# Interface mutations in a nanobody designed against an RcnB family protein

## The starting design and its pose

The starting design was a 112-residue nanobody (VHH) set against a site formed largely by loops on its target, an RcnB family protein from Pseudomonadota. All structures and binding outcomes described here were predicted computationally, and none was measured.

Target sequence: MEPPRGIEQRPREFDRGYFAHNFQAHRGYRIGPWRAPPGYAYRRWHYGEFLPRAYWGPEFVLADFWLFGLDIPPVGYEWVRYGPDALLIDLRSGEVVQSVYDNFL

Starting design: EVQLVESGGGLVQAGGSLRLSCVASGINVDDHPLAWYRQPPGNERDWVATIYEDRIHYADSVKGRFTVSRDNAKNTLYLQMNSLEPEDTATYYCWDYDDEIWGQGTLVTVSS

Backbone model:
């Protein structure tokens, strides 16, 4: 499945009012095992919280986010996998700006 | 060593106000993302509010009633709690996202 046209022209400005939500996914996507960082204990992250650095390294980035019903991230933001959840992260700070719970099996 | 020390908890009547303090050492309060959490008796800790630089975020349950602020000269984070309800009864904690350090907590009891 090809990436959406807008990926190359990602928004340069972040609209917090548009993104600042926690969603419950309508379905779960099976995409393989997730390898948790050391010391992992699952919890849900609310938008506006800050994810520890260990959880948003490049290995957790969902580069193919469109396959999982996730919005195109603005420049400087990326979707990461966190256990069953998808989290939209400000890569400068680790701020969670959107959460989609139970998006993965 | 990073330390966070909460104070200002106590007994207050419903509809009342209370201000909590979180004094930091080993960090500057304007350099780290910091949060207030609360743990009602017999329940899990719930996120209350986060502050980092000019970003302030509140849980829906407290929005409009609680205000986070800080005083960089005193290296202190504040939580101003207005229009308190019995459901706000909890131990309130300060949290440092970068260092993953909790304070010891301060008990707030809101009576009917």
């Amino acid at each position: 499945m090809e990436p959406p046209r807008g990926i190359e022209q990602r928004p340069r400005e972040f609209d917090r009012g548009y993104f600042a939500h926690n969603f419950q996914a309508h379905r779960g996507y099976r995409i393989g095992p997730w390898r948790a960082p050391p010391g992992y204990a699952y919890r849900r992250w609310h938008y506006g919280e800050f994810l520890p650095r260990a959880y948003w390294g490049p290995e957790f980035v969902l580069a193919d986010f469109w396959l999982f019903g996730l919005d195109i991230p603005p420049v400087g933001y990326e979707w990461v996998r966190y256990g069953p959840d998808a989290l939209l992260i400000d890569l400068r700070s680790g701020e969670v700006v959107q959460s989609v719970y139970d998006n993965f099996l | 060593e990073v330390q966070l020390v909460e104070s200002g908890g106590g007994l207050v009547q419903a509809g009342g106000s209370l201000r909590l303090s979180c004094v930091a050492s080993g960090i500057n309060v304007d350099d780290h993302p910091l949060a207030w959490y609360r743990q009602p008796p017999g329940n899990e800790r719930d996120w209350v509010a986060t502050i980092y630089e000019d970003r302030i975020h509140y849980a829906d349950s407290v929005k409009g009633r609680f205000t986070v602020s800080r005083d960089n000269a005193k290296n202190t984070l504040y939580l101003q709690m207005n229009s308190l309800e019995p459901e706000d009864t909890a131990t309130y904690y300060c949290w440092d996202y970068d260092d993953e350090i909790w304070g010891q907590g301060t008990l707030v009891t809101v009576s009917s």

Residues are numbered sequentially along each chain, without an antibody numbering scheme. Target Phe50 lay among binder Pro33 of CDR1, Thr50 and Tyr52 of CDR2, and Tyr97 of CDR3. In the binder framework, Tyr37 hydrogen-bonded to target Arg43 and Glu49, and Trp47 rested against target His46 and Glu49. Binder Arg55 and His57 faced an acidic patch formed by target Asp90 and Glu95, while binder Glu100 touched target Pro52.

## The cluster around target Phe50 and the acidic patch

With Pro33Val in place, the binder was predicted to bind much worse than the starting design. Proline had packed against target Phe50, and the valine variant could not be placed reliably on the target. Both side chains are small and nonpolar, so the original contact did not explain the size of the loss.

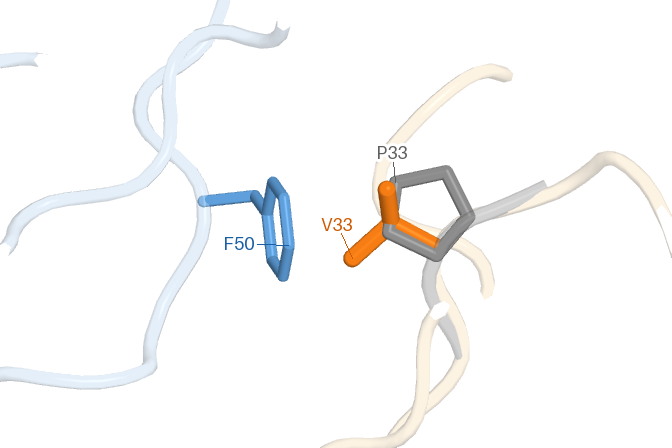
Pro33Val overlaid on the earlier pose beside target Phe50, with the old side chain in gray, the new one in orange and the target in blue. In every panel, a dashed line is a polar contact in that particular model; some don't hold up in repeat predictions, and the text doesn't count them.

The predicted effect of Arg55His was to reduce binding. Binder Arg55 had formed salt bridges with target Asp90 and Glu95, despite the nearby positive charge of target Arg16. No dependable pose emerged for the variant, but histidine, being shorter and mostly neutral, would probably pair less well with those carboxylates.

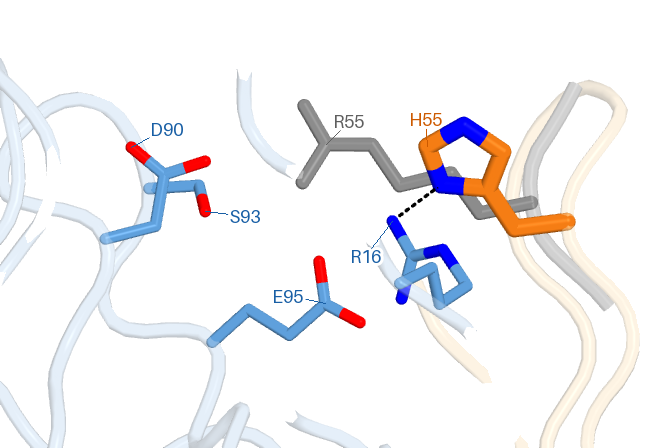
Arg55His with target Arg16, Asp90, Ser93 and Glu95.

For Tyr97His, computed affinity worsened sharply. Binder Tyr97 had lain against target Trp45, Glu49 and Phe50 and hydrogen-bonded to Glu49. The smaller imidazole may have covered this surface poorly, although the modelled complex was too uncertain to show its contacts.

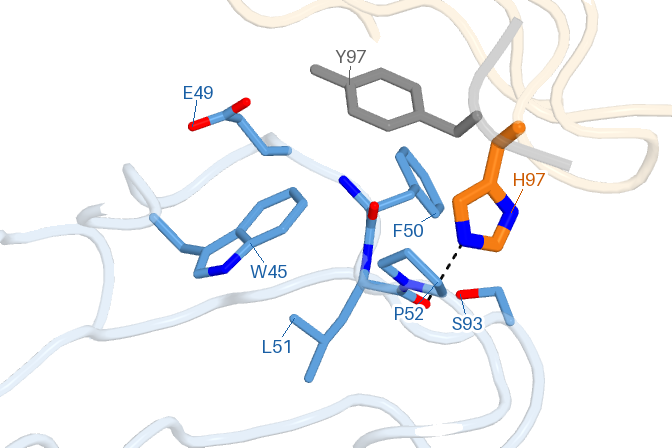
Tyr97His with target Trp45, Glu49, Phe50, Leu51, Pro52 and Ser93.

Put simply, Pro33Leu made the modelled binder hold the target far less tightly. Leucine kept a hydrophobic side chain at the position facing target Phe50, yet no clear binding arrangement resulted. Hydrophobicity alone was apparently insufficient to replace proline in this design.

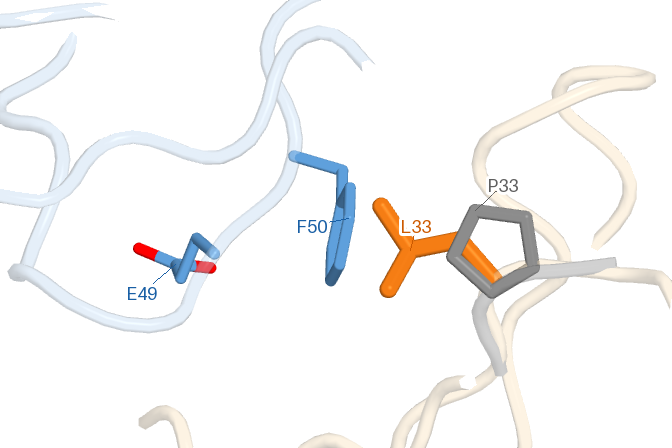
Pro33Leu overlaid on the earlier pose, with target Glu49 and Phe50.

With Tyr52Phe and Tyr97Phe together, the binder appeared in the prediction to bind much less tightly. Both tyrosines had touched target Phe50, and the mutations kept their rings while removing their hydroxyl groups. Loss of the hydrogen bond from binder Tyr97 to target Glu49 was a possible cause, but the new pose was uncertain and neither mutation was tested alone.

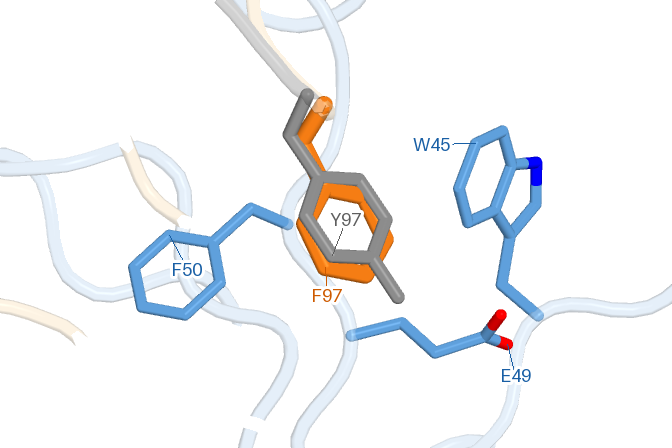
Tyr97Phe with target Trp45, Glu49 and Phe50.

Against the best design so far, still the starting sequence, Pro33Tyr lost on predicted binding. An aromatic ring could in principle stack on target Phe50, where proline had rested, but no reliable structure supported this. The loss was milder than with valine or leucine, so side-chain size did not account for the order of these results.

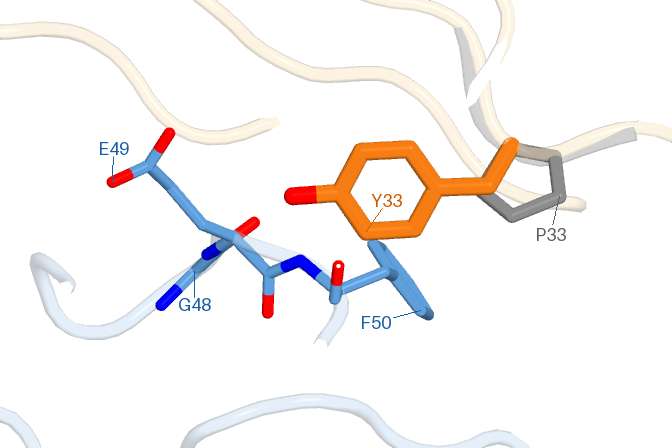
Pro33Tyr overlaid on the earlier pose, with target Gly48, Glu49 and Phe50.

A design carrying Tyr52Trp and Tyr97Phe was predicted to bind far worse. It enlarged one ring that had met target Phe50 and again removed the hydroxyl at binder position 97, near target Glu49. The new contacts could not be assigned. Tyr97Phe was common to both aromatic double mutants, which made it a suspect without excluding a cost at position 52.

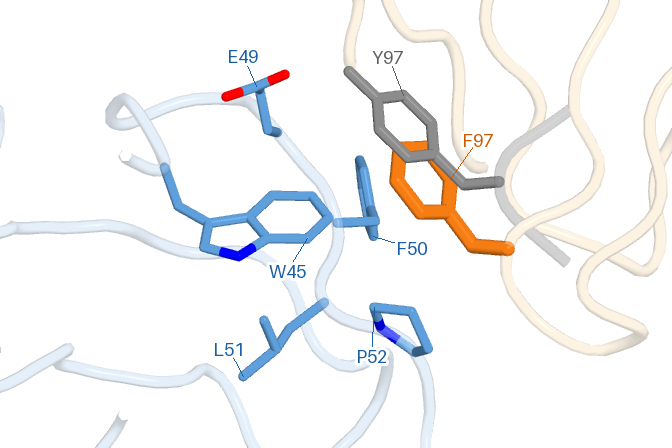
Tyr97Phe with target Trp45, Glu49, Phe50, Leu51 and Pro52.

What Pro33Trp and Glu100Val did together was to reduce computed binding greatly. The original binder residues had touched target Phe50 and Pro52, respectively, and the variant had no well-defined position on the target. A bulky indole might have crowded the interface, but its effect could not be separated from that of the shorter, uncharged valine.

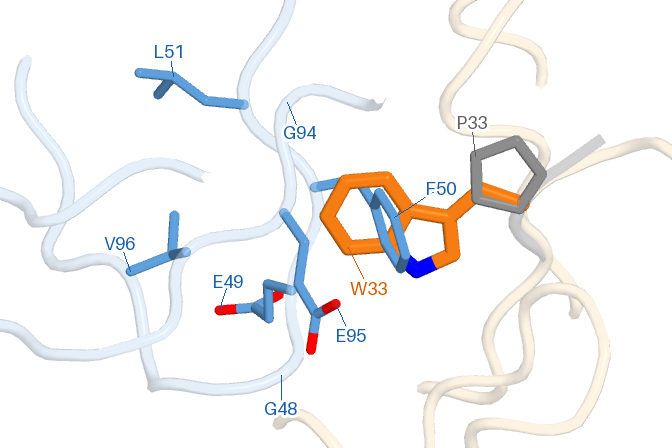
Pro33Trp overlaid on the earlier pose, with target residues including Gly48, Glu49, Phe50 and Glu95.

For Arg55Tyr combined with His57Ser, predicted affinity fell. Binder Arg55 had paired with target Asp90 and Glu95, while binder His57 had touched target Arg16 and Gly48 and hydrogen-bonded to Glu95. Tyrosine carries no charge and serine has little reach, so either could have loosened the hold on the acidic patch. Their placement remained unresolved, and the starting design was retained.

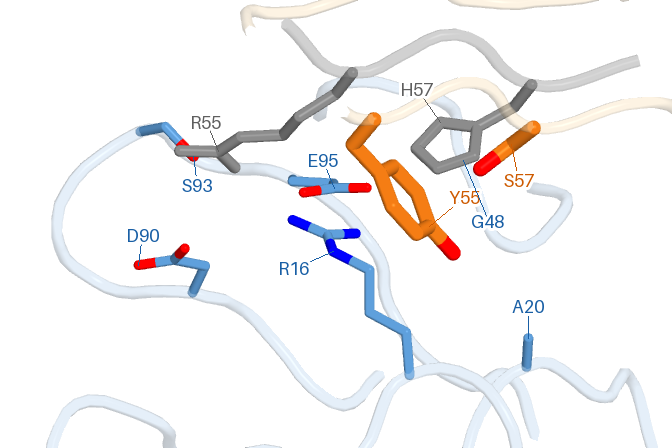
Arg55Tyr and His57Ser with target residues including Arg16, Gly48, Asp90 and Glu95.

## CDR3 and the target loop

Tyr97Arg made the binder hold the target far more tightly in the prediction, and this became the best design so far. Arginine kept the contact with target Phe50 but gave up those that tyrosine had made with Trp45 and Glu49. It lay instead along target Leu51 and Pro52 and hydrogen-bonded to the backbone of Leu51 and Ser93. Its long aliphatic stem and a guanidinium group suited to backbone carbonyls probably outweighed repulsion from nearby target Arg53.

Other contacts shifted as well. Binder Trp47 gained packing against target Gly48, and binder Trp95 against target Pro52, while binder His57 exchanged its packing against target Arg16 for packing against Glu95. Tyr97Arg was carried forward.

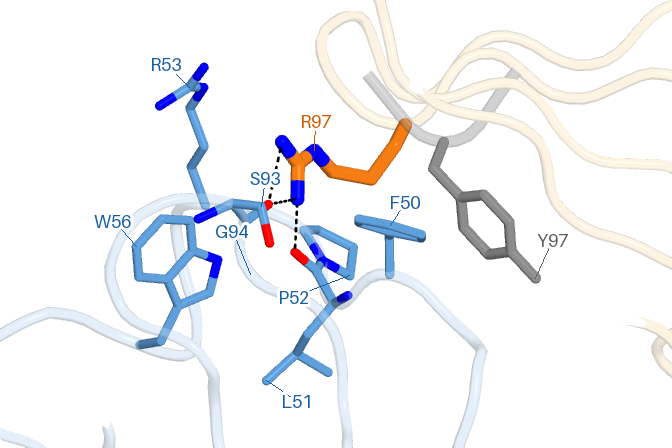
Tyr97Arg with target residues including Phe50, Leu51, Pro52, Arg53 and Ser93.

## The CDR1 and CDR2 face

With Arg55His and His57Glu added, the modelled binder appeared to bind much less tightly than the best design so far. Binder Arg55 had bridged target Asp90 and Glu95 and hydrogen-bonded to Ser93, and binder His57 had hydrogen-bonded to target Glu95. The variant gave no trustworthy pose. Removing a positive charge while adding a negative one probably made CDR2 a poor match for this acidic surface.

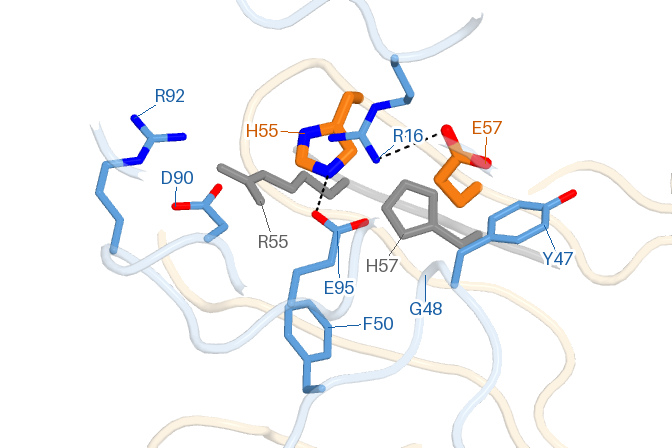
Arg55His and His57Glu with target residues including Arg16, Asp90, Arg92 and Glu95.

Against the best design so far, Pro33Val with Ile56Lys won on predicted binding, and both mutations were carried forward. Valine rested against target Phe50 as proline had, and neither isoleucine nor lysine at binder position 56 made a persistent target contact. Binder His57 regained its contact with target Arg16, while binder Thr50 lost its hydrogen bond to the backbone of target Gly48.

These changes did not readily explain the gain. Pro33Val alone had been strongly unfavorable in the starting design, so its acceptance here presumably depended on binder Arg97, Lys56 or both. Neither new mutation could be credited separately.

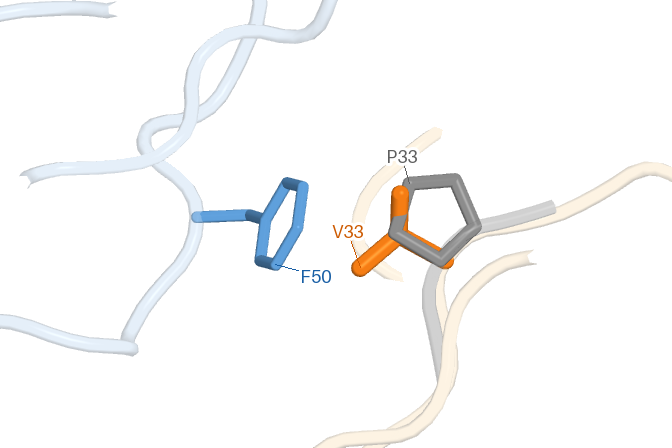
Pro33Val beside target Phe50.

With Arg55Gln in place, the binder was predicted to bind far worse than this new best design. Glutamine can form hydrogen bonds but cannot reproduce the salt bridges from arginine to target Asp90 and Glu95. Its own contacts were undetermined. Like Arg55His, this single mutation suggested that attraction to the acidic patch mattered more than repulsion from target Arg16.

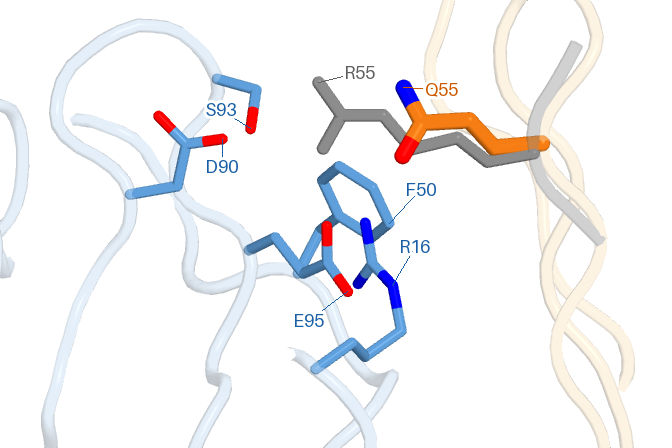
Arg55Gln overlaid on the earlier pose, with target Arg16, Phe50, Asp90, Ser93 and Glu95.

The joint effect of Tyr52Arg and His57Gly was a large reduction in computed binding. Binder Tyr52 had packed against target Phe50 and Ser93, and binder His57 against target Arg16, Gly48 and Glu95, with a hydrogen bond to the last. Losing the aromatic ring, the entire histidine side chain or both may have been responsible, but the complex was too poorly defined to tell.

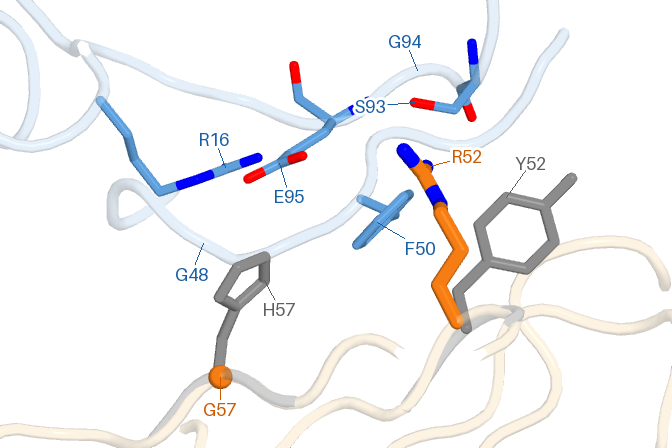
Tyr52Arg and His57Gly overlaid on the earlier pose, with target residues including Arg16, Phe50, Ser93 and Glu95.

## Contacts along target Phe50 to Pro52

For Thr50Ser with Arg97His, predicted affinity dropped steeply. Serine removed a methyl group from a binder residue that had touched target Phe50, and histidine probably lacked the reach to bond with the backbone of target Leu51 and Ser93. No firm pose was obtained. Histidine had already fared poorly at binder position 97, but the contribution of Thr50Ser remained unknown.

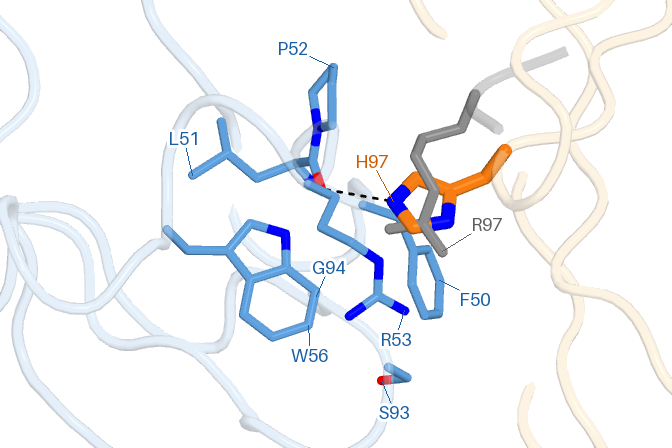
Arg97His with target residues including Phe50, Leu51, Pro52 and Ser93.

In short, Arg97Ser left the modelled binder holding the target far less tightly, and it was not kept. Although the variant could not be positioned with confidence, serine seemed too short to lie along target Phe50, Leu51 and Pro52 or to preserve the backbone hydrogen bonds. Any relief of repulsion from target Arg53 apparently did not compensate.

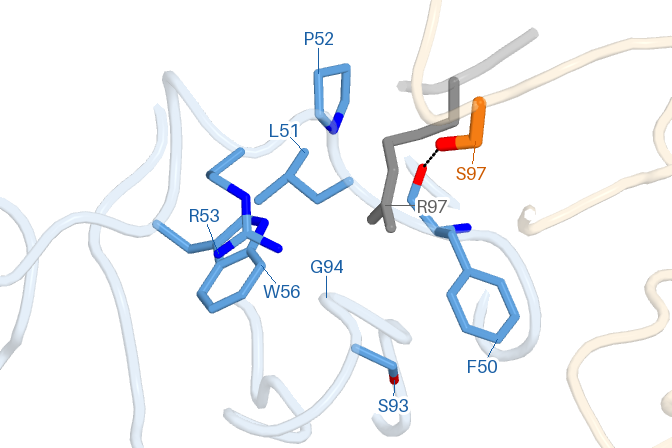
Arg97Ser with target residues including Phe50, Leu51, Pro52, Arg53 and Ser93.

## The whole interface

The best design overall carried Pro33Val, Ile56Lys and Tyr97Arg and was predicted to bind far better than the starting design. Its interface was modelled with confidence and also included a salt bridge from binder Asp98 to target Arg53, and packing of binder Trp95 against target Trp45 and Pro52.

Final design: EVQLVESGGGLVQAGGSLRLSCVASGINVDDHVLAWYRQPPGNERDWVATIYEDRKHYADSVKGRFTVSRDNAKNTLYLQMNSLEPEDTATYYCWDRDDEIWGQGTLVTVSS

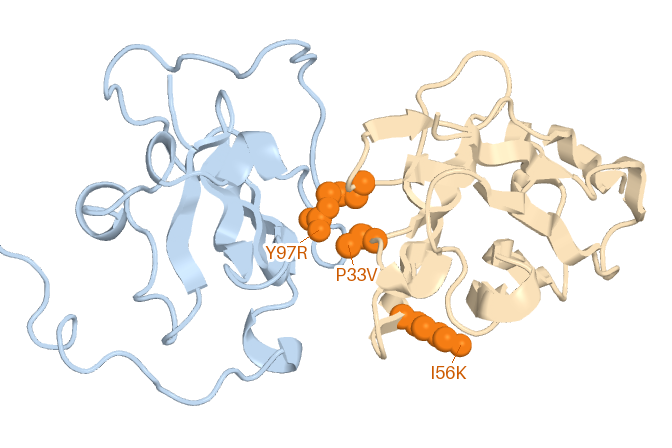
The final complex, with the target in pale blue, the binder in pale orange and the side chains that differ from the start as orange spheres.

The predictions favored a binder that surrounded target Phe50 and placed arginines at positions 55 and 97. Binder Arg55 supplied a long, positive side chain for target Asp90 and Glu95, while binder Arg97 combined packing along the target loop with backbone hydrogen bonds. A neighboring target arginine was tolerated in each case, and the neutral or mostly neutral alternatives tested at these positions all fared worse.

The predictions also favored keeping an aromatic Tyr52 and a hydrogen-bonding His57 in the binder, although these, like Thr50 and Glu100, were changed only in double mutants. Binder Tyr37, Trp47, Trp95 and Asp98 made contacts but were never varied. At binder position 33, a compact nonpolar residue was preferred: proline, or valine when accompanied by Lys56 and Arg97. The predicted choices to avoid were leucine or an aromatic residue at position 33, at least in the starting design, loss of either arginine, and probably a negative charge facing the acidic patch.